A helix that mixes charged, aromatic and small side chains sets a binder an awkward chemical problem: it has to cover the nonpolar parts without leaving the polar groups buried and unpaired. This site, on a GIY-YIG domain-containing protein from Caudoviricetes, combined such a helical face with a neighbouring strand, and the binder was a nanobody. The structures and binding outcomes described here were all computed, and none was measured.

Target sequence: MDSDSNAGVYVLRLEHGKWYVGYSADLAHRLDRHTRGGGAAGWTRTHKVLEVYAVVRGVGKDYEREATLSLMRQCGWENVRGAGWCCEYLAHPPKALRS

Starting nanobody: QVQLQESGGGLVQAGGSLKLSCTASGLTFKFYDMGWFRQIARKKREFVASIRALSGSTNYLDSVKGRFIISRDDAKNTLYLQMNSLKPEDTAVYYCAAVLGLYPELTEETFYYWGQGTQVTVSS

Backbone model:
């Protein structure tokens, strides 16, 4: 596994028991943006970033999706966004949680 | 749905060996940190060994170091525990456990998916 990759998946711990999972081809730039509050909109504007909880390098969007669903199962789907579930409001749990 | 299924338990004499297997389905196995826990009668379930996704780094309960070997085969979605030089104190139900490989510490509280367990009995 390429641990020196600048690409990967990150997990942010947010205010109010909320979480965000993201993928970036440029982790350093993306994480700097999140921790400085730049470009905040929607979920990370409403729930400010408290910390970068985890960074997993050398993985792709399939990992991002699995991580988002895993956190939704553990923490509640209402409390987690990422991997295409980026709207502040979700009327229903994602269908993927049923599998 | 995610399922973990242990096998390979049984009765063995002290000093003997057993190899446990855990087959996983419903998850992308290579992304998951895996572990073995055991439940000794009337005691709390305790950590035995873990193996990280991706890096393959392992960790062991001190009392089993040098006797037990954890391994994984990502192509077969299977986790293993080779148990050598077994002692009566190793008698327990052994559980396979899994969690997505993103957590810094791997404790009983960290692992999310659990198997049903397999009994290992070591007679003196």
């Amino acid at each position: 596994m390429d641990s020196d990759s600048n690409a990967g998946v990150y997990v942010l711990r947010l205010e109010h028991g909320k979480w965000y999972v993201g993928y970036s081809a440029d982790l350093a730039h993306r994480l700097d943006r999140h921790t400085r509050g730049g470009g905040a909109a929607g979920w990370t504007r409403t729930h400010k970033v408290l910390e970068v909880y985890a960074v997993v390098r050398g993985v792709g969007k399939d990992y991002e999706r699995e991580a988002t669903l895993s956190l939704m199962r553990q923490c509640g789907w209402e409390n987690v966004r990422g991997a295409g579930w980026c709207c502040e409001y979700l009327a229903h749990p994602p269908k993927a949680l049923r599998s | 749905q995610v399922q973990l299924q242990e096998s390979g338990g049984g009765l063995v004499q002290a000093g003997g060996s057993l190899k446990l297997s855990c087959t996983a389905s419903g998850l992308t196995f290579k992304f998951y940190d895996m572990g073995w826990f055991r439940q000794i009668a009337r005691k709390k379930r305790e950590f035995v060994a873990s193996i990280r996704a991706l890096s393959g780094s392992t960790n062991y309960l001190d009392s089993v170091k040098g006797r037990f070997i954890i391994s994984r085969d990502d192509a077969k979605n299977t986790l293993y525990l080779q148990m050598n030089s077994l002692k009566p104190e190793d008698t327990a139900v052994y559980y396979c456990a899994a969690v997505l490989g993103l957590y810094p510490e791997l404790t009983e509280e960290t692992f999310y998916y659990w198997g049903q367990g397999t009994q290992v009995t070591v007679s003196s």

Numbering runs sequentially along each chain and follows no antibody scheme. In the starting model, the nanobody's CDR1 met one end of the target helix, with T28 and Y32 hydrogen bonding to E66 and F31 resting on D62 and Y63. In CDR3, L100 lay along the helix, L102 and Y103 reached the target's strand residue Y53, and Y112 and Y113 met the far end of the helix around R73 and Q74.

Each step changed one nanobody residue and was compared with the reference, meaning the best design up to that point. At first this was the starting sequence.

The first step was Y103L in CDR3, and predicted binding was reduced. The tyrosine had leaned on the target's Y53 and hydrogen bonded to Q74. Leucine has neither a flat ring nor a polar group, which may explain the loss, but the variant could not be placed reliably enough to read its contacts.

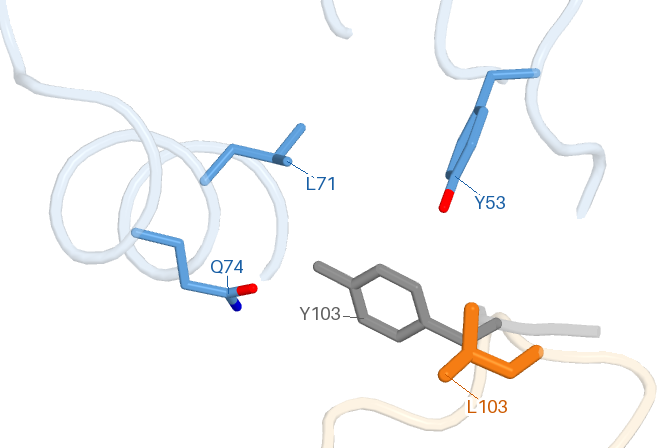
Y103L near target residues Y53, L71 and Q74, with the old side chain in gray, the new one in orange and the target's residues in blue. Each close-up shows one of several predicted models, with close polar atoms joined by dashes; a bond that most other predictions lack is treated as absent in the text.

With L100W, also in CDR3, the modelled interface deteriorated. Leucine had fitted against the target's Y63, E66, A67 and S70. Tryptophan hydrogen bonded to Y63 and reached L71, but the loop's other contacts shifted: the G101 backbone swapped its bond from Y63 to Y53, and both L102 and Y103 came off Y53. The larger ring probably displaced its neighbours at a cost that its new contacts did not repay.

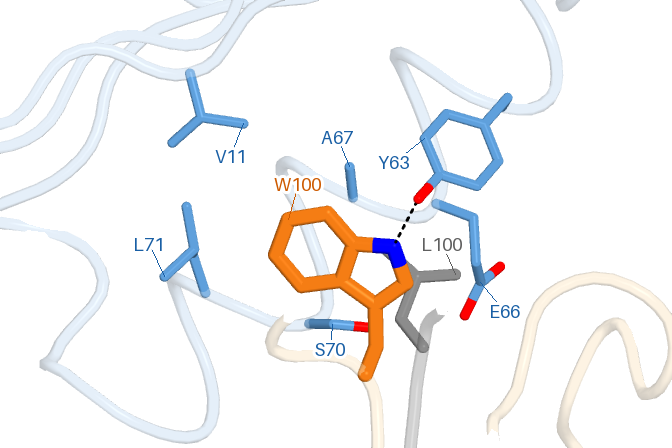
L100W with target residues V11, Y63, E66, A67, S70 and L71.

L102Y gave a large predicted loss. This CDR3 leucine had touched the target's Y53, near where the strand runs beside the helix. No dependable binding mode emerged for the tyrosine variant, so it is only an inference that a rigid ring was too bulky for the space.

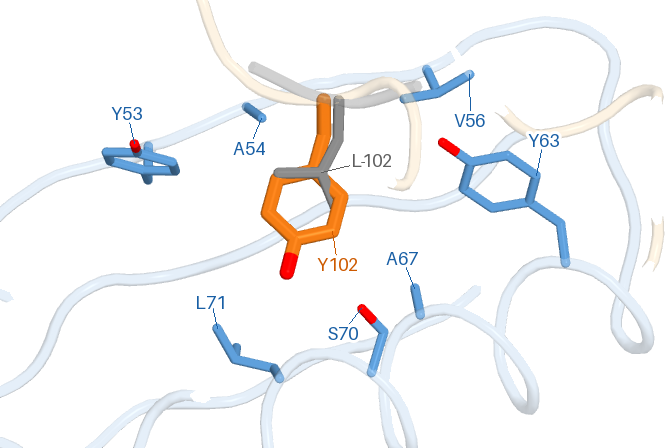
L102Y among target residues Y53, A54, V56, Y63, A67, S70 and L71.

Y103W left predicted binding essentially unchanged. Tryptophan kept the contact with the target's Y53 and added L71, while lying against Q74 in place of the tyrosine's hydrogen bond. Nearby, the nanobody's P104 met Y53 and the T110 backbone bonded to Q74, but L102 left Y53 and CDR1 lost some contact with E66. Taken with Y103L, this suggested that an aromatic face mattered more here than the hydroxyl. The reference kept its tyrosine.

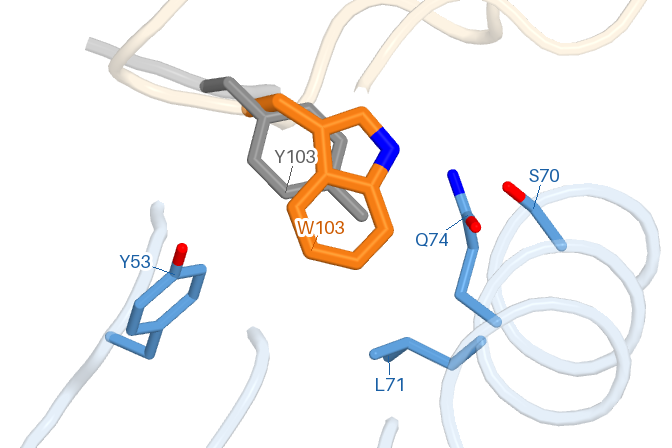
Y103W beside target residues Y53, S70, L71 and Q74.

Next came L102M, and computed binding went up. Methionine retained leucine's contact with the target's Y53 and extended to A54. Its unbranched, flexible chain could plausibly follow the strand's surface more closely. Elsewhere, the nanobody's Q1 formed a backbone hydrogen bond with the target's terminal S99 and T28 settled against E66, while L100 lost touch with E66 and Y112 with R73. This variant became the reference.

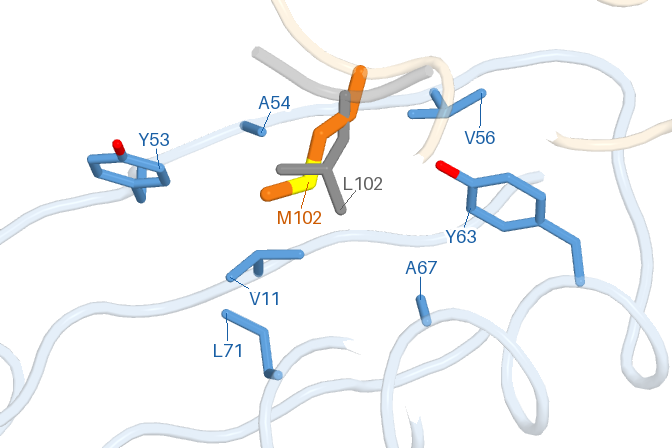
L102M among target residues V11, Y53, A54, V56, Y63, A67 and L71.

G101S, one position earlier in CDR3, was favored by the calculation. Serine made the same backbone hydrogen bond to the target's Y63 as glycine had, and its side chain found no partner on the target. The new interaction appeared in CDR1, where Y32 bonded to R73. Serine allows fewer backbone conformations than glycine and may have steadied the loop, although the contacts alone did not establish that. The reference now carried G101S/L102M.

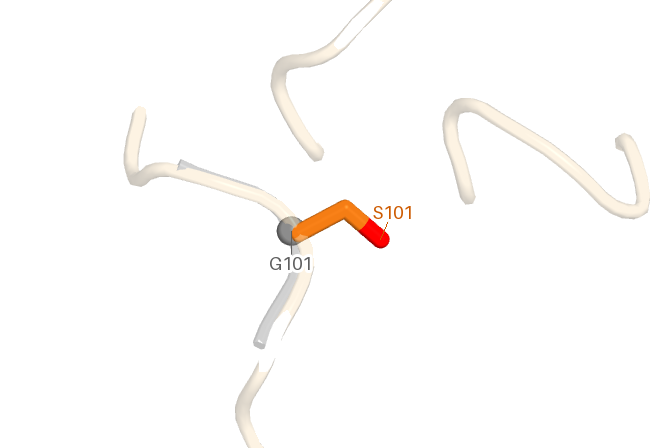
G101S, with no target residue close enough to be drawn.

In CDR1, F31L sharply reduced predicted binding. Phenylalanine had spread across the target's D62, Y63 and E66 in the reference, whereas the leucine variant had no trustworthy pose. Since leucine is also hydrophobic, the ring's breadth and shape were probably what counted.

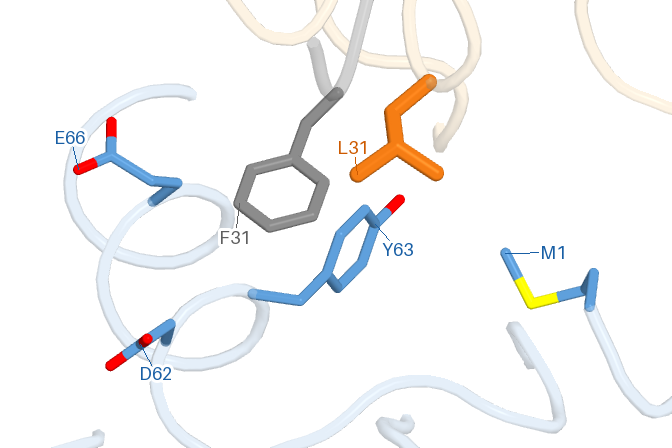
F31L near target residues M1, D62, Y63 and E66.

M102F was strongly disfavored by the calculation. Phenylalanine kept methionine's contacts with the target's Y53 and A54 and added V11 and L71, yet R73 lost its hydrogen bonds to the nanobody's Y32 and G26 backbone. A ring wedged here may have shifted the nanobody enough to disturb CDR1. Tyrosine had also fared badly at this position, so touching more of the hydrophobic patch did not seem to compensate for a rigid shape.

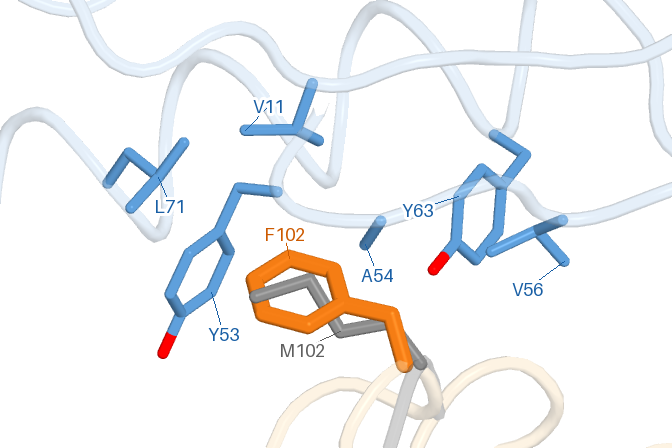
M102F among target residues V11, Y53, A54, V56, Y63 and L71.

Computed binding went down with F31N. The small, polar asparagine reached only the target's Y63, giving up the ring's contacts with D62 and E66. The nanobody's V2 and G26 also let go of R73, and the T28 backbone lost its bond to E66. CDR3 gained some contact through L100 and M102, apparently too little to offset a looser CDR1.

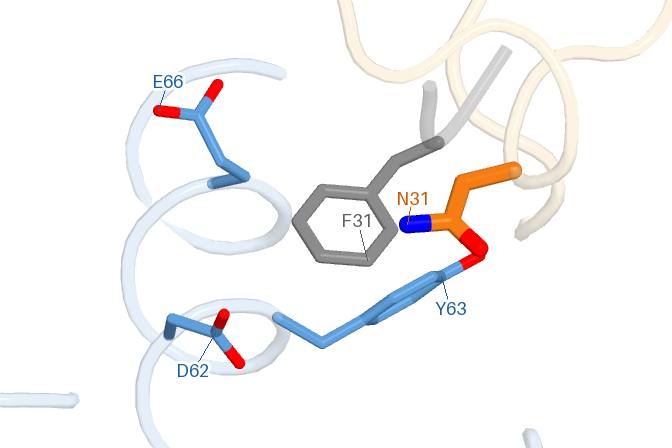
F31N beside target residues D62, Y63 and E66.

The step to Y32L brought a large predicted loss. This CDR1 tyrosine had lain against the target's E66 and hydrogen bonded to both E66 and R73, as a hydroxyl can by donating to a carboxylate and accepting from an arginine. Leucine, shorter and nonpolar, made no consistent contact with the target. The nanobody's V2, G26 and T28 lost interactions with those same charged residues, suggesting that the tyrosine supported a wider network.

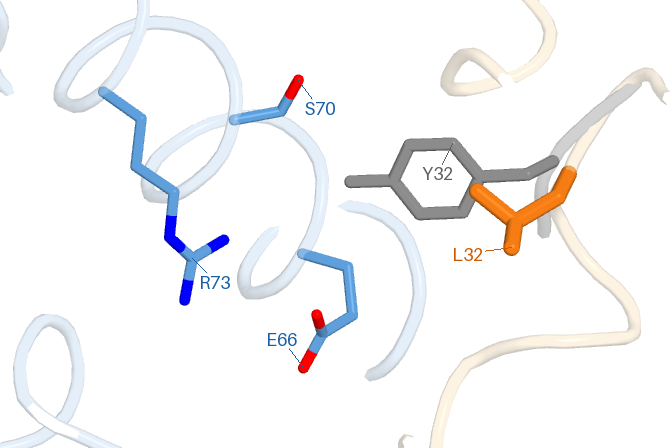
Y32L with target residues E66, S70 and R73.

When F31H was tried, the modelled interface deteriorated. Histidine, like asparagine, touched only the target's Y63, and the same losses followed at V2, G26 and T28 of the nanobody. A smaller, polar ring evidently did not reproduce phenylalanine's coverage. The contacts did not explain why both polar replacements cost less than leucine.

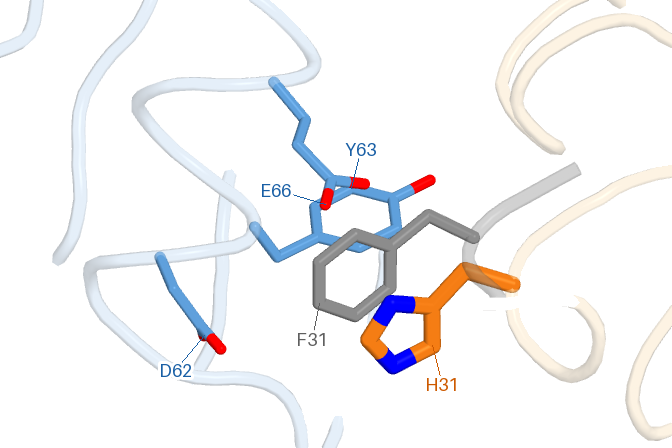
F31H beside target residues D62, Y63 and E66.

L100D made computed binding fall steeply. In the reference, this CDR3 leucine covered the target's Y63, A67 and S70, and the aspartate variant gave no reliable arrangement to inspect. A carboxylate there would have to shed water against a largely nonpolar surface, close to the negative charge of E66, which was a likely source of the penalty.

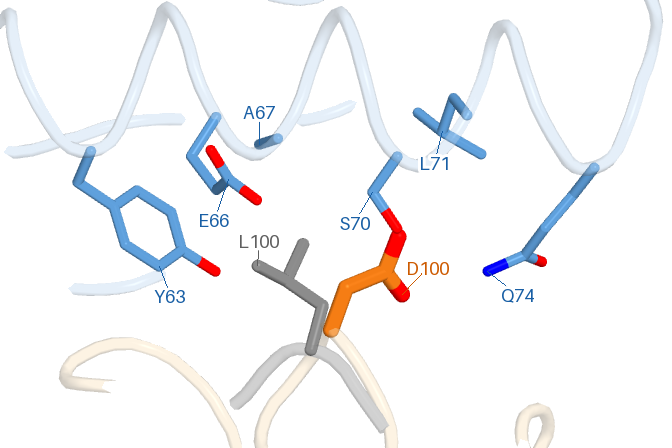
L100D, laid onto the earlier design's pose, with target residues Y63, E66, A67, S70, L71 and Q74.

For Y32H, predicted binding was greatly reduced. Histidine only grazed the target's E66 and made neither of tyrosine's hydrogen bonds, and the nanobody's V2, G26 and T28 again lost contacts. Although histidine is both aromatic and able to hydrogen bond, its nitrogens probably sat too close to the backbone to stand in for the hydroxyl.

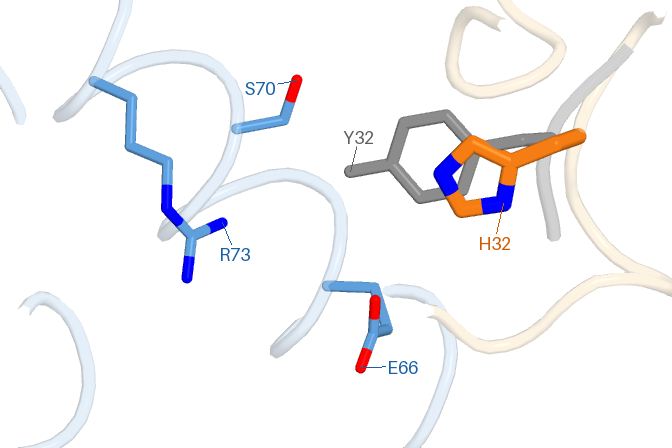
Y32H with target residues E66, S70 and R73.

K30R in CDR1 produced no clear predicted gain or loss. Lysine formed a salt bridge with the target's D62 in the reference model, and arginine did the same. Either long, positive side chain seemed adequate, and lysine was retained.

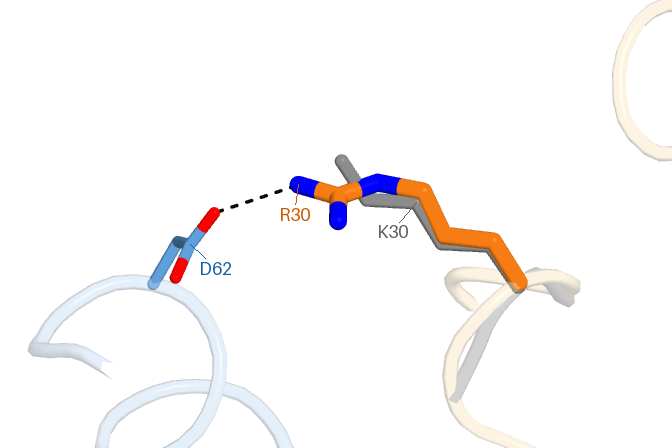
K30R next to target residue D62.

With T28V, also in CDR1, the modelled interface improved. Valine has nearly the shape of threonine, with a methyl in place of the hydroxyl. It gave up the side-chain hydrogen bond to the target's E66 but kept the backbone bond and the close packing. The hydroxyl may have been worth little, since E66 had other partners and water competes for such bonds, while a methyl could suit the glutamate's hydrocarbon stem. T28V/G101S/L102M became the reference.

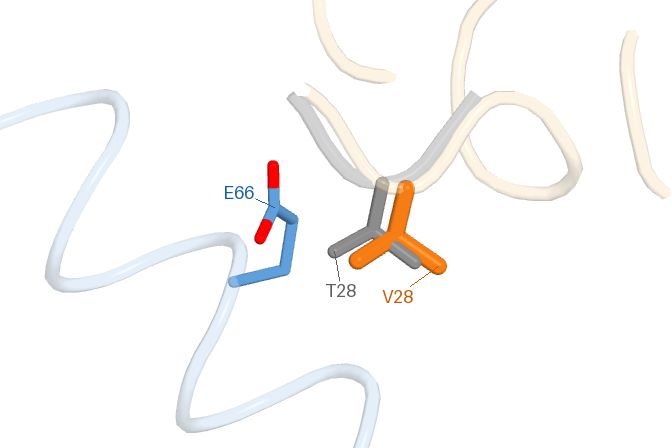
T28V next to target residue E66.

Y32V was heavily disfavored by the calculation. The short, branched valine had no lasting contact with the target, where tyrosine had linked E66 and R73. The nanobody's V28 backbone lost its bond to E66, and both V2 and Y113 parted from R73, so the disruption extended into the framework and CDR3.

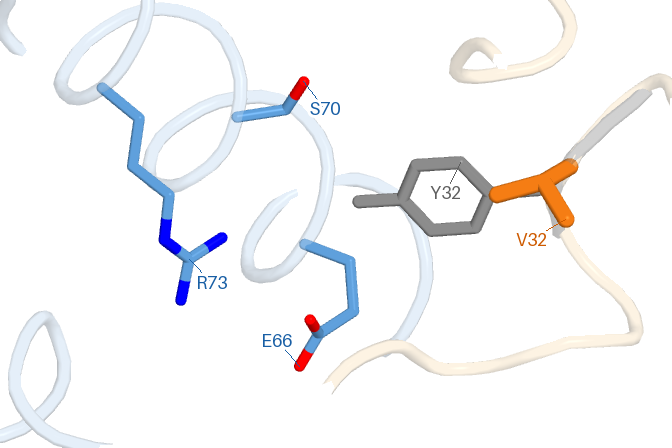
Y32V with target residues E66, S70 and R73.

Computed binding also dropped a long way with Y32Q. Glutamine can donate and accept hydrogen bonds, yet it held on to neither of tyrosine's partners, and the nanobody's V2 contact with R73 and V28 backbone bond to E66 disappeared too. Polarity alone seemed insufficient without the reach and rigidity of the tyrosine ring.

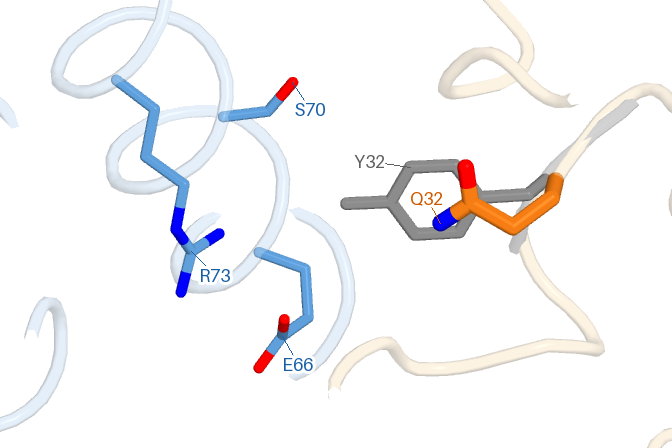
Y32Q with target residues E66, S70 and R73.

The best design overall was T28V/G101S/L102M. Its predicted binding was much improved over the start, and its interface was modelled with confidence.

Final nanobody: QVQLQESGGGLVQAGGSLKLSCTASGLVFKFYDMGWFRQIARKKREFVASIRALSGSTNYLDSVKGRFIISRDDAKNTLYLQMNSLKPEDTAVYYCAAVLSMYPELTEETFYYWGQGTQVTVSS

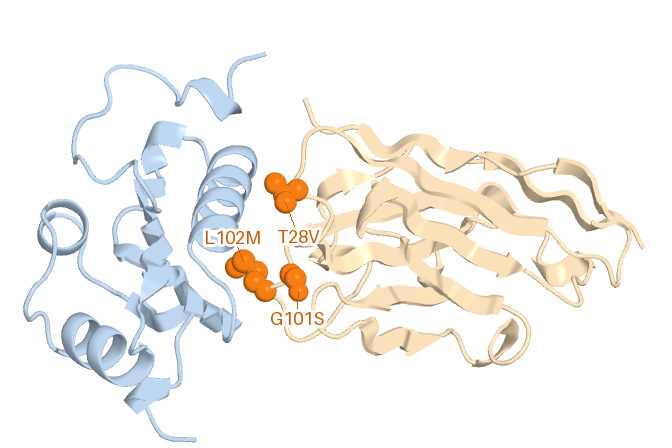
The whole final complex, with the target in pale blue, the nanobody in pale orange and the side chains that differ from the start as orange spheres.

For this target, the predictions favor a binder that satisfies the charged pair E66 and R73 while fitting closely over the nonpolar surface beside them. In CDR1, that means tyrosine at 32 to link the pair and phenylalanine at 31 to cover D62, Y63 and E66. Every replacement tried at either position was disfavored, consistently severely at 32. Valine is preferred to threonine at 28, where the backbone supplies the hydrogen bond, and lysine and arginine serve about equally at 30.

In CDR3, the calculations favor a medium-sized aliphatic residue, leucine, at 100 against the target's Y63, A67 and S70. They prefer serine to glycine at 101, flexible methionine at 102 against Y53 and A54, and an aromatic residue at 103 against Y53. The nanobody's V2, Y112 and Y113 complete the modelled interface around R73 and Q74, though they were never varied. The changes to avoid, by these predictions, are a negative charge or a bulky ring at 100, an aromatic ring at 102, and smaller substitutes for the rings at 31, 32 and 103.